Engineer: The target is a response regulator transcription factor from Oxalobacteraceae: MKKIRVLITDDHELFRRALRYLLEADPAIDVIGEASSGQEACDMAKERLAQVVCVDWRMAKMDGIETIQRLITVMPQIKIIALSAGFEHGTEAKMLAAGADIYINKEDVSGKLLPAIHAFFPRRKLVDGVAPHSGVADI

The starting binder is a nanobody: QVQLQESGGGLVQAGGSLRLSCAASGNTKEGYVVGWYRQAPGKEREFVAGILVVVKFYADSVKGRFTISRDNAKNTVYLQMNSLKPEDTAVYYCAAIDNVPGKDYWGQGTQVTVSS

This is the structural model for those sequences.
Amino acid sequence: MKKIRVLITDDHELFRRALRYLLEADPAIDVIGEASSGQEACDMAKERLAQVVCVDWRMAKMDGIETIQRLITVMPQIKIIALSAGFEHGTEAKMLAAGADIYINKEDVSGKLLPAIHAFFPRRKLVDGVAPHSGVADI
Amino acid sequence: QVQLQESGGGLVQAGGSLRLSCAASGNTKEGYVVGWYRQAPGKEREFVAGILVVVKFYADSVKGRFTISRDNAKNTVYLQMNSLKPEDTAVYYCAAIDNVPGKDYWGQGTQVTVSS
């Protein structure tokens, strides 16, 4: 069974533990690493062939935006989930403009994180005479 | 700033129970990640349990024996510790995350001693 390779990037160890717990509850997901900085995230994503990176907005100043841009440059097919702990004006727009595929408030990860990841990788079985739909989220 | 104060530690016989409290004060709101860590003499501090809003997560060594919970009205997080073992003996620390990057807040710790 092919697992979705997910990298967690946040500079708070306790939050990374929360994310790992949520992600590992899903057998379709392989948490391939945890990064505490943007540079570590870029290195690890390339080394371990990450398919999805969770990137914290407030990781070391403006590092979240730069991290997203560098990730896309190094791995153009990577899916990026931007995370923020607050409802700050313009944060979502800035992260999406930097290239994040989706934005999730950290308070909402328990309900939104797994569905967002699965939406990137629809798991439709081929049925007799019907090809899987391209670009359509399927569950 | 978040200020944390633990209470509820003490001496208990193996098989017994204790409930730790972590009272938070200052500018605390829903959405804080709060957790418990512990440190036995001569060992590194290790994660015990955490709560993100309503989601509870545990170290393997305590799963099934410890329960974390939150009372938002009191800004307090609890750690119910059942079926205590001598290896649970440690200073227990409450930790919380503020939305400020790179900042974790720690309480001063409460001693739990489990006698055999």
């Amino acid at each position: 069974m092919k697992k979705i390779r997910v990298l967690i990037t946040d500079d708070h160890e306790l939050f990374r533990r929360a994310l790992r717990y949520l992600l590992e509850a899903d057998p379709a997901i392989d948490v391939i690493g945890e990064a505490s900085s943007g540079q570590e995230a870029c290195d690890m994503a390339k080394e371990r062939l990450a398919q999805v990176v969770c990137v914290d907005w407030r990781m070391a100043k403006m590092d979240g935006i730069e991290t997203i841009q560098r990730l896309i440059t190094v791995m153009p097919q990577i899916k990026i989930i931007a995370l923020s702990a607050g409802f700050e004006h313009g944060t979502e727009a800035k992260m999406l403009a930097a290239g994040a595929d989706i934005y999730i408030n950290k308070e909402d990860v328990s309900g939104k994180l797994l569905p967002a990841i699965h939406a990137f990788f629809p798991r439709r079985k081929l049925v007799d005479g019907v090809a899987p739909h391209s670009g359509v989220a399927d569950i | 700033q978040v200020q944390l104060q633990e209470s509820g530690g003490g001496l208990v016989q193996a098989g017994g129970s204790l409930r730790l409290s972590c009272a938070a004060s200052g500018n605390t709101k829903e959405g804080y990640v709060v957790g418990w860590y512990r440190q036995a003499p001569g060992k590194e501090r290790e994660f015990v349990a955490g709560i993100l809003v309503v989601v509870k997560f545990y170290a393997d060594s305590v799963k099934g024996r410890f329960t974390i919970s939150r009372d938002n009205a009191k800004n307090t997080v609890y750690l119910q510790m059942n079926s205590l073992k001598p290896e649970d003996t440690a200073v227990y620390y409450c930790a919380a995350i503020d939305n400020v990057p790179g900042k974790d807040y720690w309480g001063q710790g409460t001693q739990v001693t489990v006698s055999s």

How does it sit?

Analyst: Both the structures and the binding verdicts drawn from them are computed, not measured. Numbering is sequential along each chain, with no antibody scheme.

The binder's Val33, Phe47, Leu52, Val55 and Phe57 cover a target helix bearing Leu14, Phe15, Arg17, Ala18 and Tyr21. Framework Tyr37 hydrogen-bonds to target Glu13, while CDR3 reaches the target's loop residues His12 and Arg58.

Engineer: Which way does affinity move with valine 34 to isoleucine, leucine 52 to glutamine and phenylalanine 57 to leucine?

Analyst: Sharply downward, in the prediction, and no reliable pose emerges. In CDR2, Leu52 had covered target Phe15 and Ala18, and Phe57 had lain along the helix. Added polarity and a lost ring plausibly spoil that packing, though neither is isolated.

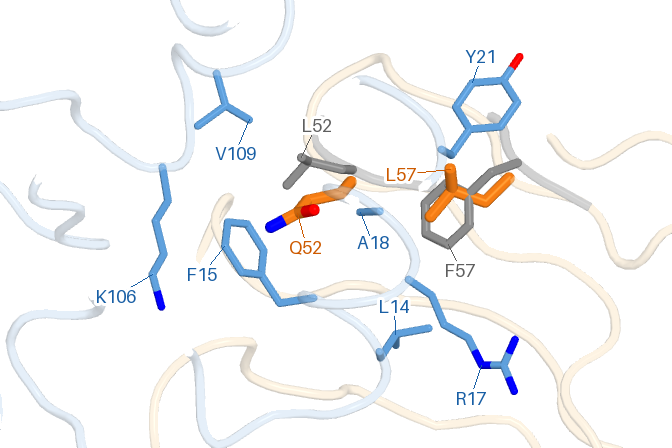
Phenylalanine 57 to leucine and leucine 52 to glutamine are overlaid on the earlier pose, old side chains gray, new ones orange, and target residues including Phe15, Ala18 and Tyr21 blue. Each close-up shows one of several predicted models, with close polar atoms joined by dashes; only those that persist from model to model count as bonds in the text.

Engineer: Is the binder improved by valine 55 to methionine and proline 101 to aspartate?

Analyst: It appears so; predicted binding strengthens. CDR2's Val55 reached only target Tyr21, whereas the longer, flexible methionine also meets Ala18, Leu22 and Ser110. In CDR3, Asp101 gives up most of proline's contact with target Arg58. Methionine seems the likelier contributor, but both substitutions enter the parent sequence.

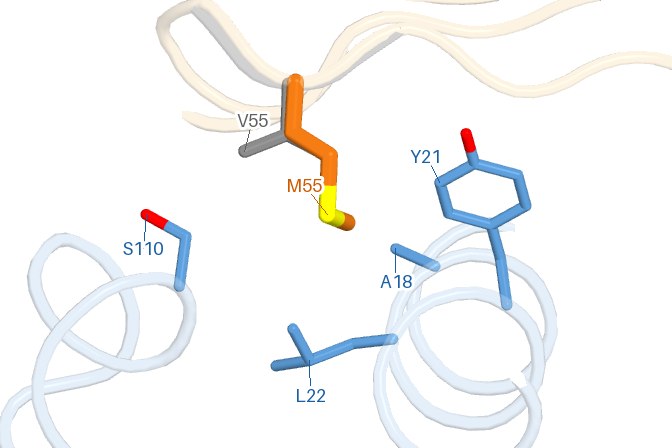
Valine 55 to methionine is shown with target Ala18, Tyr21, Leu22 and Ser110.

Engineer: Do valine 34 to leucine, methionine 55 to isoleucine and aspartate 104 to asparagine impair binding?

Analyst: Yes, predicted binding is badly impaired. The branched Ile55 falls short of target Ala18, and CDR3's Asn104 loses aspartate's hydrogen bond to target His12. Binder Tyr32 and Asn99 also release target Glu107, while position 34 stays marginal. Shorter reach at 55 may be part of the cost.

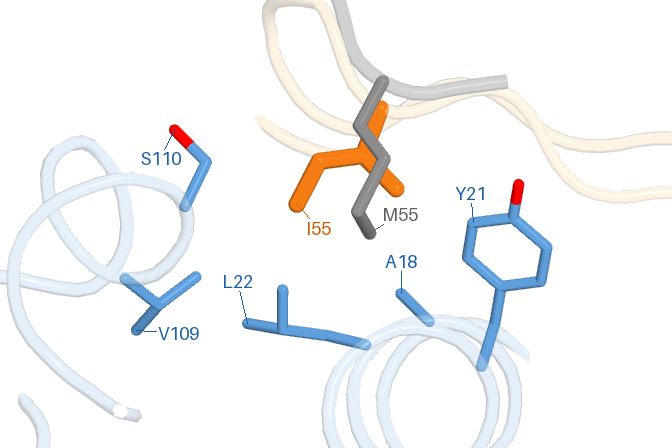
Methionine 55 to isoleucine appears beside target Ala18, Tyr21, Leu22 and Ser110.

Engineer: What's the verdict on isoleucine 97 to leucine and asparagine 99 to phenylalanine?

Analyst: Unfavourable, with weaker modelled binding. In CDR3, Leu97 still rests against target His12. Phe99 trades a hydrogen bond to target Glu107 for packing against Phe15, Lys106 and Glu107, the very contacts binder Tyr32 loses. The two rings may compete for one site.

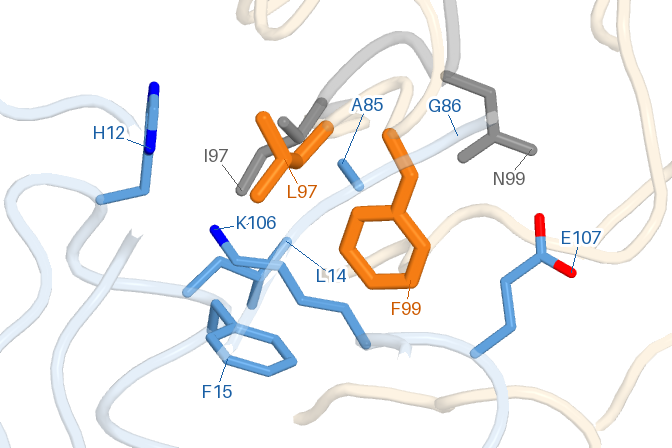
Asparagine 99 to phenylalanine and isoleucine 97 to leucine appear with target His12, Phe15, Lys106 and Glu107.

Engineer: Does phenylalanine 57 to valine with alanine 95 to valine improve binding, or is it a liability?

Analyst: It's a major predicted liability, leaving no dependable pose. Binder Ala95 only grazed target Leu14, whereas Phe57 spanned target Leu14, Arg17, Ala18 and Tyr21. Valine is probably too small to replace that ring.

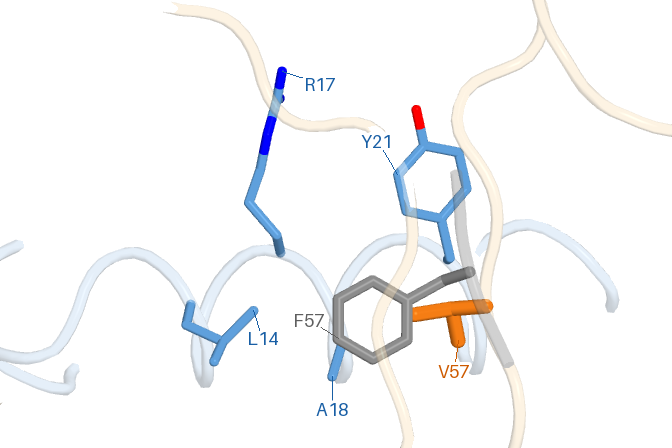
Phenylalanine 57 to valine is shown against target Leu14, Arg17, Ala18 and Tyr21.

Engineer: Where does affinity go with tyrosine 32 to asparagine, methionine 55 to isoleucine and isoleucine 97 to leucine?

Analyst: Steeply downward, as computed. In CDR1, Asn32 abandons tyrosine's contacts with target Phe15, Lys106 and Glu107. Ile55 again misses target Ala18, while Leu97 keeps target His12. Those two have each appeared in a weaker variant already, so blame cannot be assigned to one substitution.

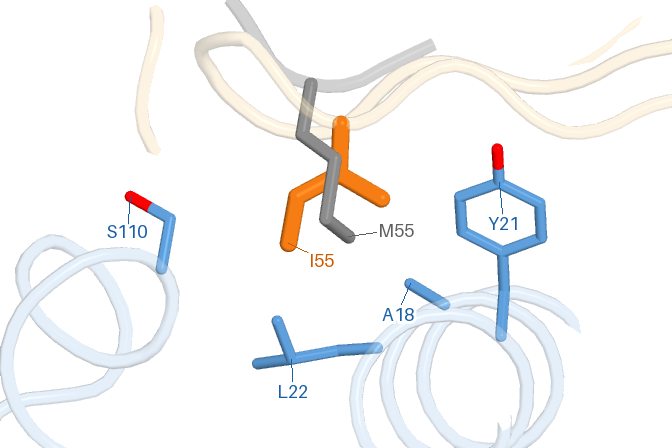
Methionine 55 to isoleucine is drawn with target Ala18, Tyr21, Leu22 and Ser110.

Engineer: Is the binder improved by lysine 29 to asparagine, leucine 52 to alanine and glycine 102 to lysine?

Analyst: It appears not; predicted binding worsens greatly, and the placement is uncertain. Binder Lys29 had no stable contact, and Gly102 bonded to target His12 through its backbone, which lysine could also do. Shortening Leu52 beside target Phe15 and Ala18 is the likelier cause.

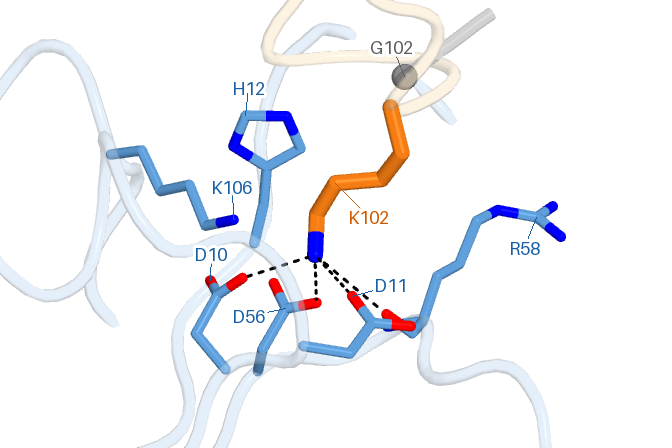
Glycine 102 to lysine appears among target His12, Asp56, Arg58 and Lys106.

Engineer: Do valine 53 to asparagine, asparagine 99 to histidine and glycine 102 to asparagine impair binding?

Analyst: No; modelled binding is left roughly intact. Binder positions 53 and 99 loosen their hold on target Glu107, with His99 lying against target Ala85 and Gly86. Asn102 keeps the backbone bond to target His12, adds another hydrogen bond to it and meets Arg58. Gains may offset losses, and the parent sequence stays.

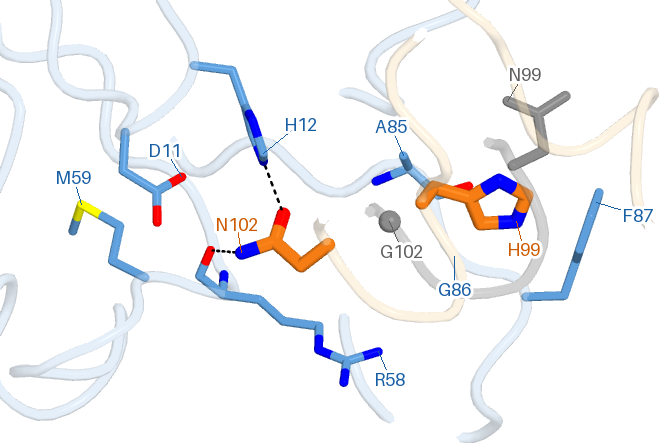
Glycine 102 to asparagine and asparagine 99 to histidine appear with target His12, Arg58, Ala85 and Gly86.

Engineer: What's the verdict on glycine 102 to lysine and aspartate 104 to glutamate?

Analyst: Neutral. Predicted binding is about the same, so neither is kept. Lys102 retains the backbone bond and forms a salt bridge with target Asp56, but approaches the like charge of target Lys106. Glu104 loses the hydrogen bond to target His12. These effects may cancel.

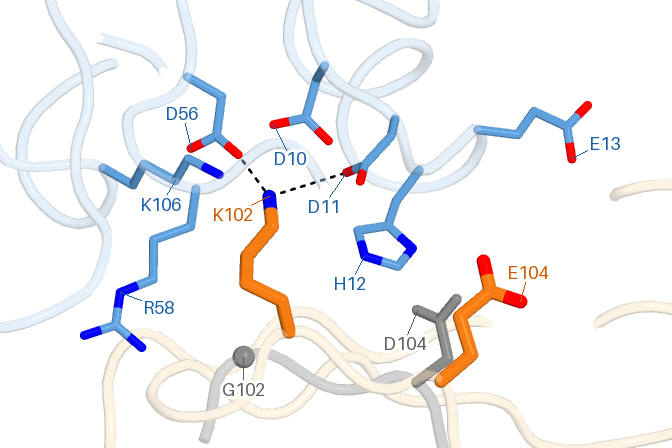
Glycine 102 to lysine and aspartate 104 to glutamate are shown near target His12, Asp56, Arg58 and Lys106.

Engineer: Do lysine 29 to serine, tyrosine 32 to asparagine and aspartate 104 to serine help, or are they a liability?

Analyst: Neither; the variant is predicted to be about neutral and isn't adopted. Ser104 preserves the bond to target His12. The binder loses packing from positions 32, 52 and 53, but Val33 gains target Phe15, Ile97 gains target Leu14, and Asn99 bonds backbone to backbone with target Gly86. That rearrangement apparently compensates.

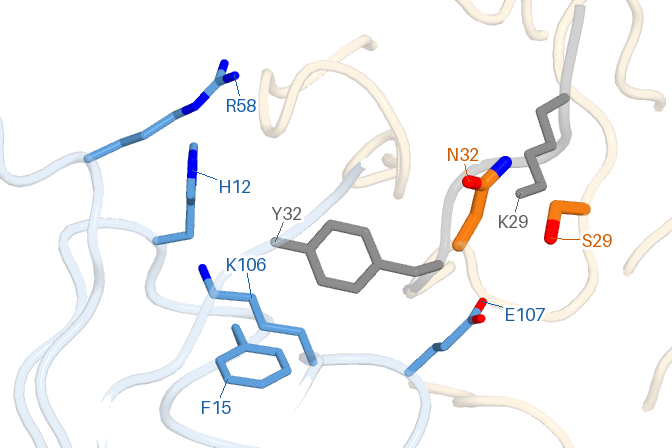
Tyrosine 32 to asparagine and lysine 29 to serine appear with target Phe15, Lys106 and Glu107.

Engineer: Which way does affinity move with tyrosine 32 to leucine, phenylalanine 57 to alanine and aspartate 101 to methionine?

Analyst: Far downward, by prediction, with no credible pose. Binder Asp101 hardly engaged the target, and Tyr32 can sometimes be spared, so suspicion falls on stripping Phe57's ring from the target helix.

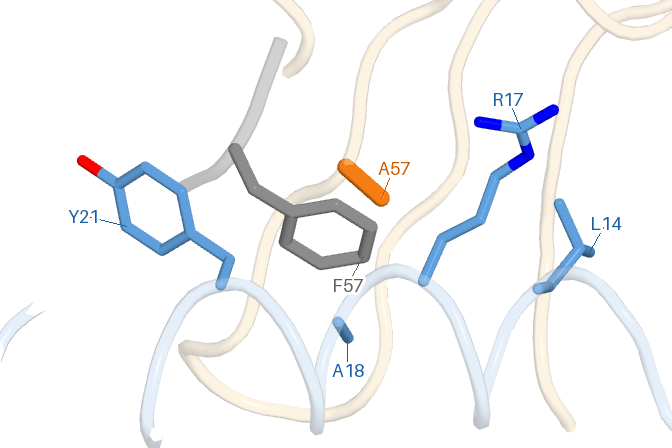
Phenylalanine 57 to alanine is drawn beside target Leu14, Arg17, Ala18 and Tyr21.

Engineer: Is the binder improved by valine 33 to phenylalanine, lysine 103 to arginine and aspartate 104 to glutamate?

Analyst: It appears not; expected binding is much weaker, and the pose is unresolved. Binder Lys103 only brushed target His12, and Glu104 was tolerated earlier. CDR1's Val33 sat against target Leu14, where a ring may not fit.

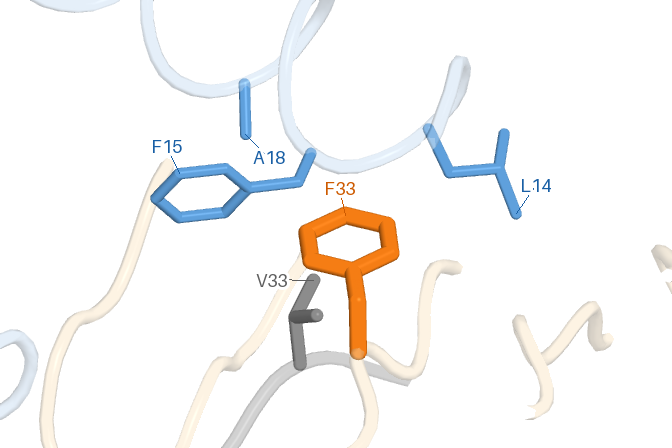
Valine 33 to phenylalanine is shown with target Leu14, Phe15 and Ala18.

Engineer: Do tyrosine 32 to tryptophan and valine 33 to tryptophan impair binding?

Analyst: Yes, severely, according to the prediction, which finds no convincing pose. Binder Tyr32 and Val33 already lay against target Phe15 and Leu14 respectively, so two bulky indoles probably overcrowd that surface.

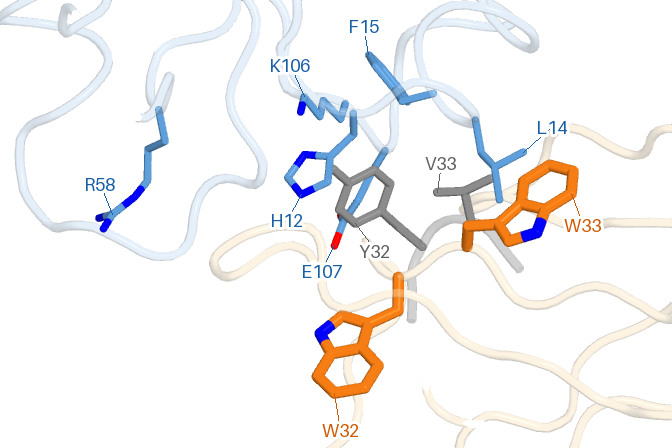
Tyrosine 32 to tryptophan and valine 33 to tryptophan appear near target Leu14, Phe15, Lys106 and Glu107.

Engineer: What's the verdict on phenylalanine 57 to alanine and aspartate 104 to serine?

Analyst: Unfavourable, with far weaker computed binding and no trustworthy placement. Ser104 held target His12 in a neutral variant, which again points to the missing aromatic cover from binder position 57.

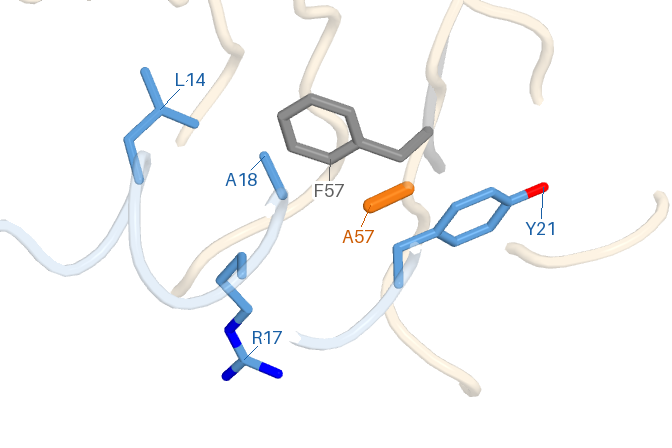
Phenylalanine 57 to alanine appears with target Leu14, Arg17, Ala18 and Tyr21.

Engineer: Do glycine 31 to isoleucine, valine 33 to isoleucine and lysine 56 to threonine improve binding, or are they a liability?

Analyst: They improve predicted binding, and all enter the parent sequence. Ile33 keeps target Leu14 and extends to Phe15, suggesting that one extra carbon fits where rings may not. Ile31 makes no lasting contact, and Thr56 only skims target Tyr21, so contacts explain no role for either. Binder Leu52, Ile97 and Asn99 also gain target Val109, Leu14 and Ala85 respectively. The credit belongs to the combination.

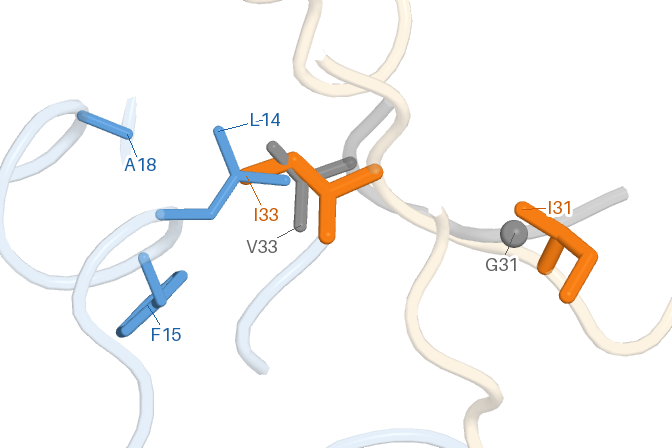
Valine 33 to isoleucine and glycine 31 to isoleucine are shown with target Leu14, Phe15 and Ala18.

Engineer: Which design comes out best overall?

Analyst: That variant, carrying Ile31, Ile33, Met55, Thr56 and Asp101. It has a confidently modelled interface and is predicted to bind far better than the start.

Its sequence is: QVQLQESGGGLVQAGGSLRLSCAASGNTKEIYIVGWYRQAPGKEREFVAGILVVMTFYADSVKGRFTISRDNAKNTVYLQMNSLKPEDTAVYYCAAIDNVDGKDYWGQGTQVTVSS

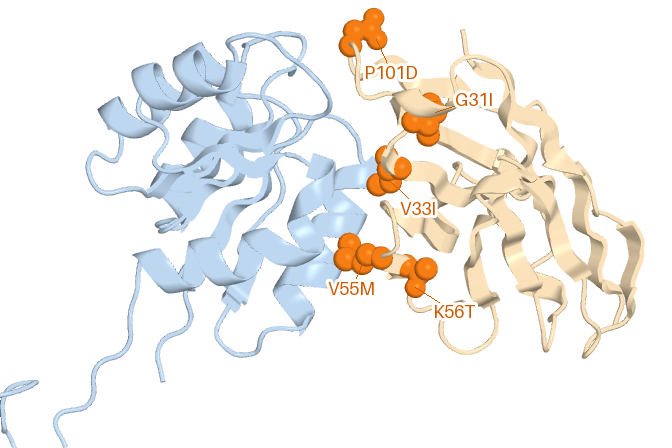
The final complex shows the target in pale blue and the binder in pale orange, with side chains that differ from the start as orange spheres.

Engineer: What does this target want from a binder?

Analyst: The predictions favour well-fitted hydrophobic cover for the target helix from Leu14 to Leu22. On the binder, that means an aromatic ring at 57, a modest branched side chain at 33, leucine at 52 and methionine's reach at 55, alongside framework Phe47 and CDR3's Ile97.

Hydrogen bonds surround that patch: binder Tyr37 to target Glu13, Asn99 to target Glu107, and Asp104 and the Gly102 backbone to target His12. Binder positions 32, 102 and 104 accept some changes in combination. The predictions argue against shrinking 57, rings at 33, small or polar residues at 52 and isoleucine at 55, though each lesson is inferred from substitutions made together.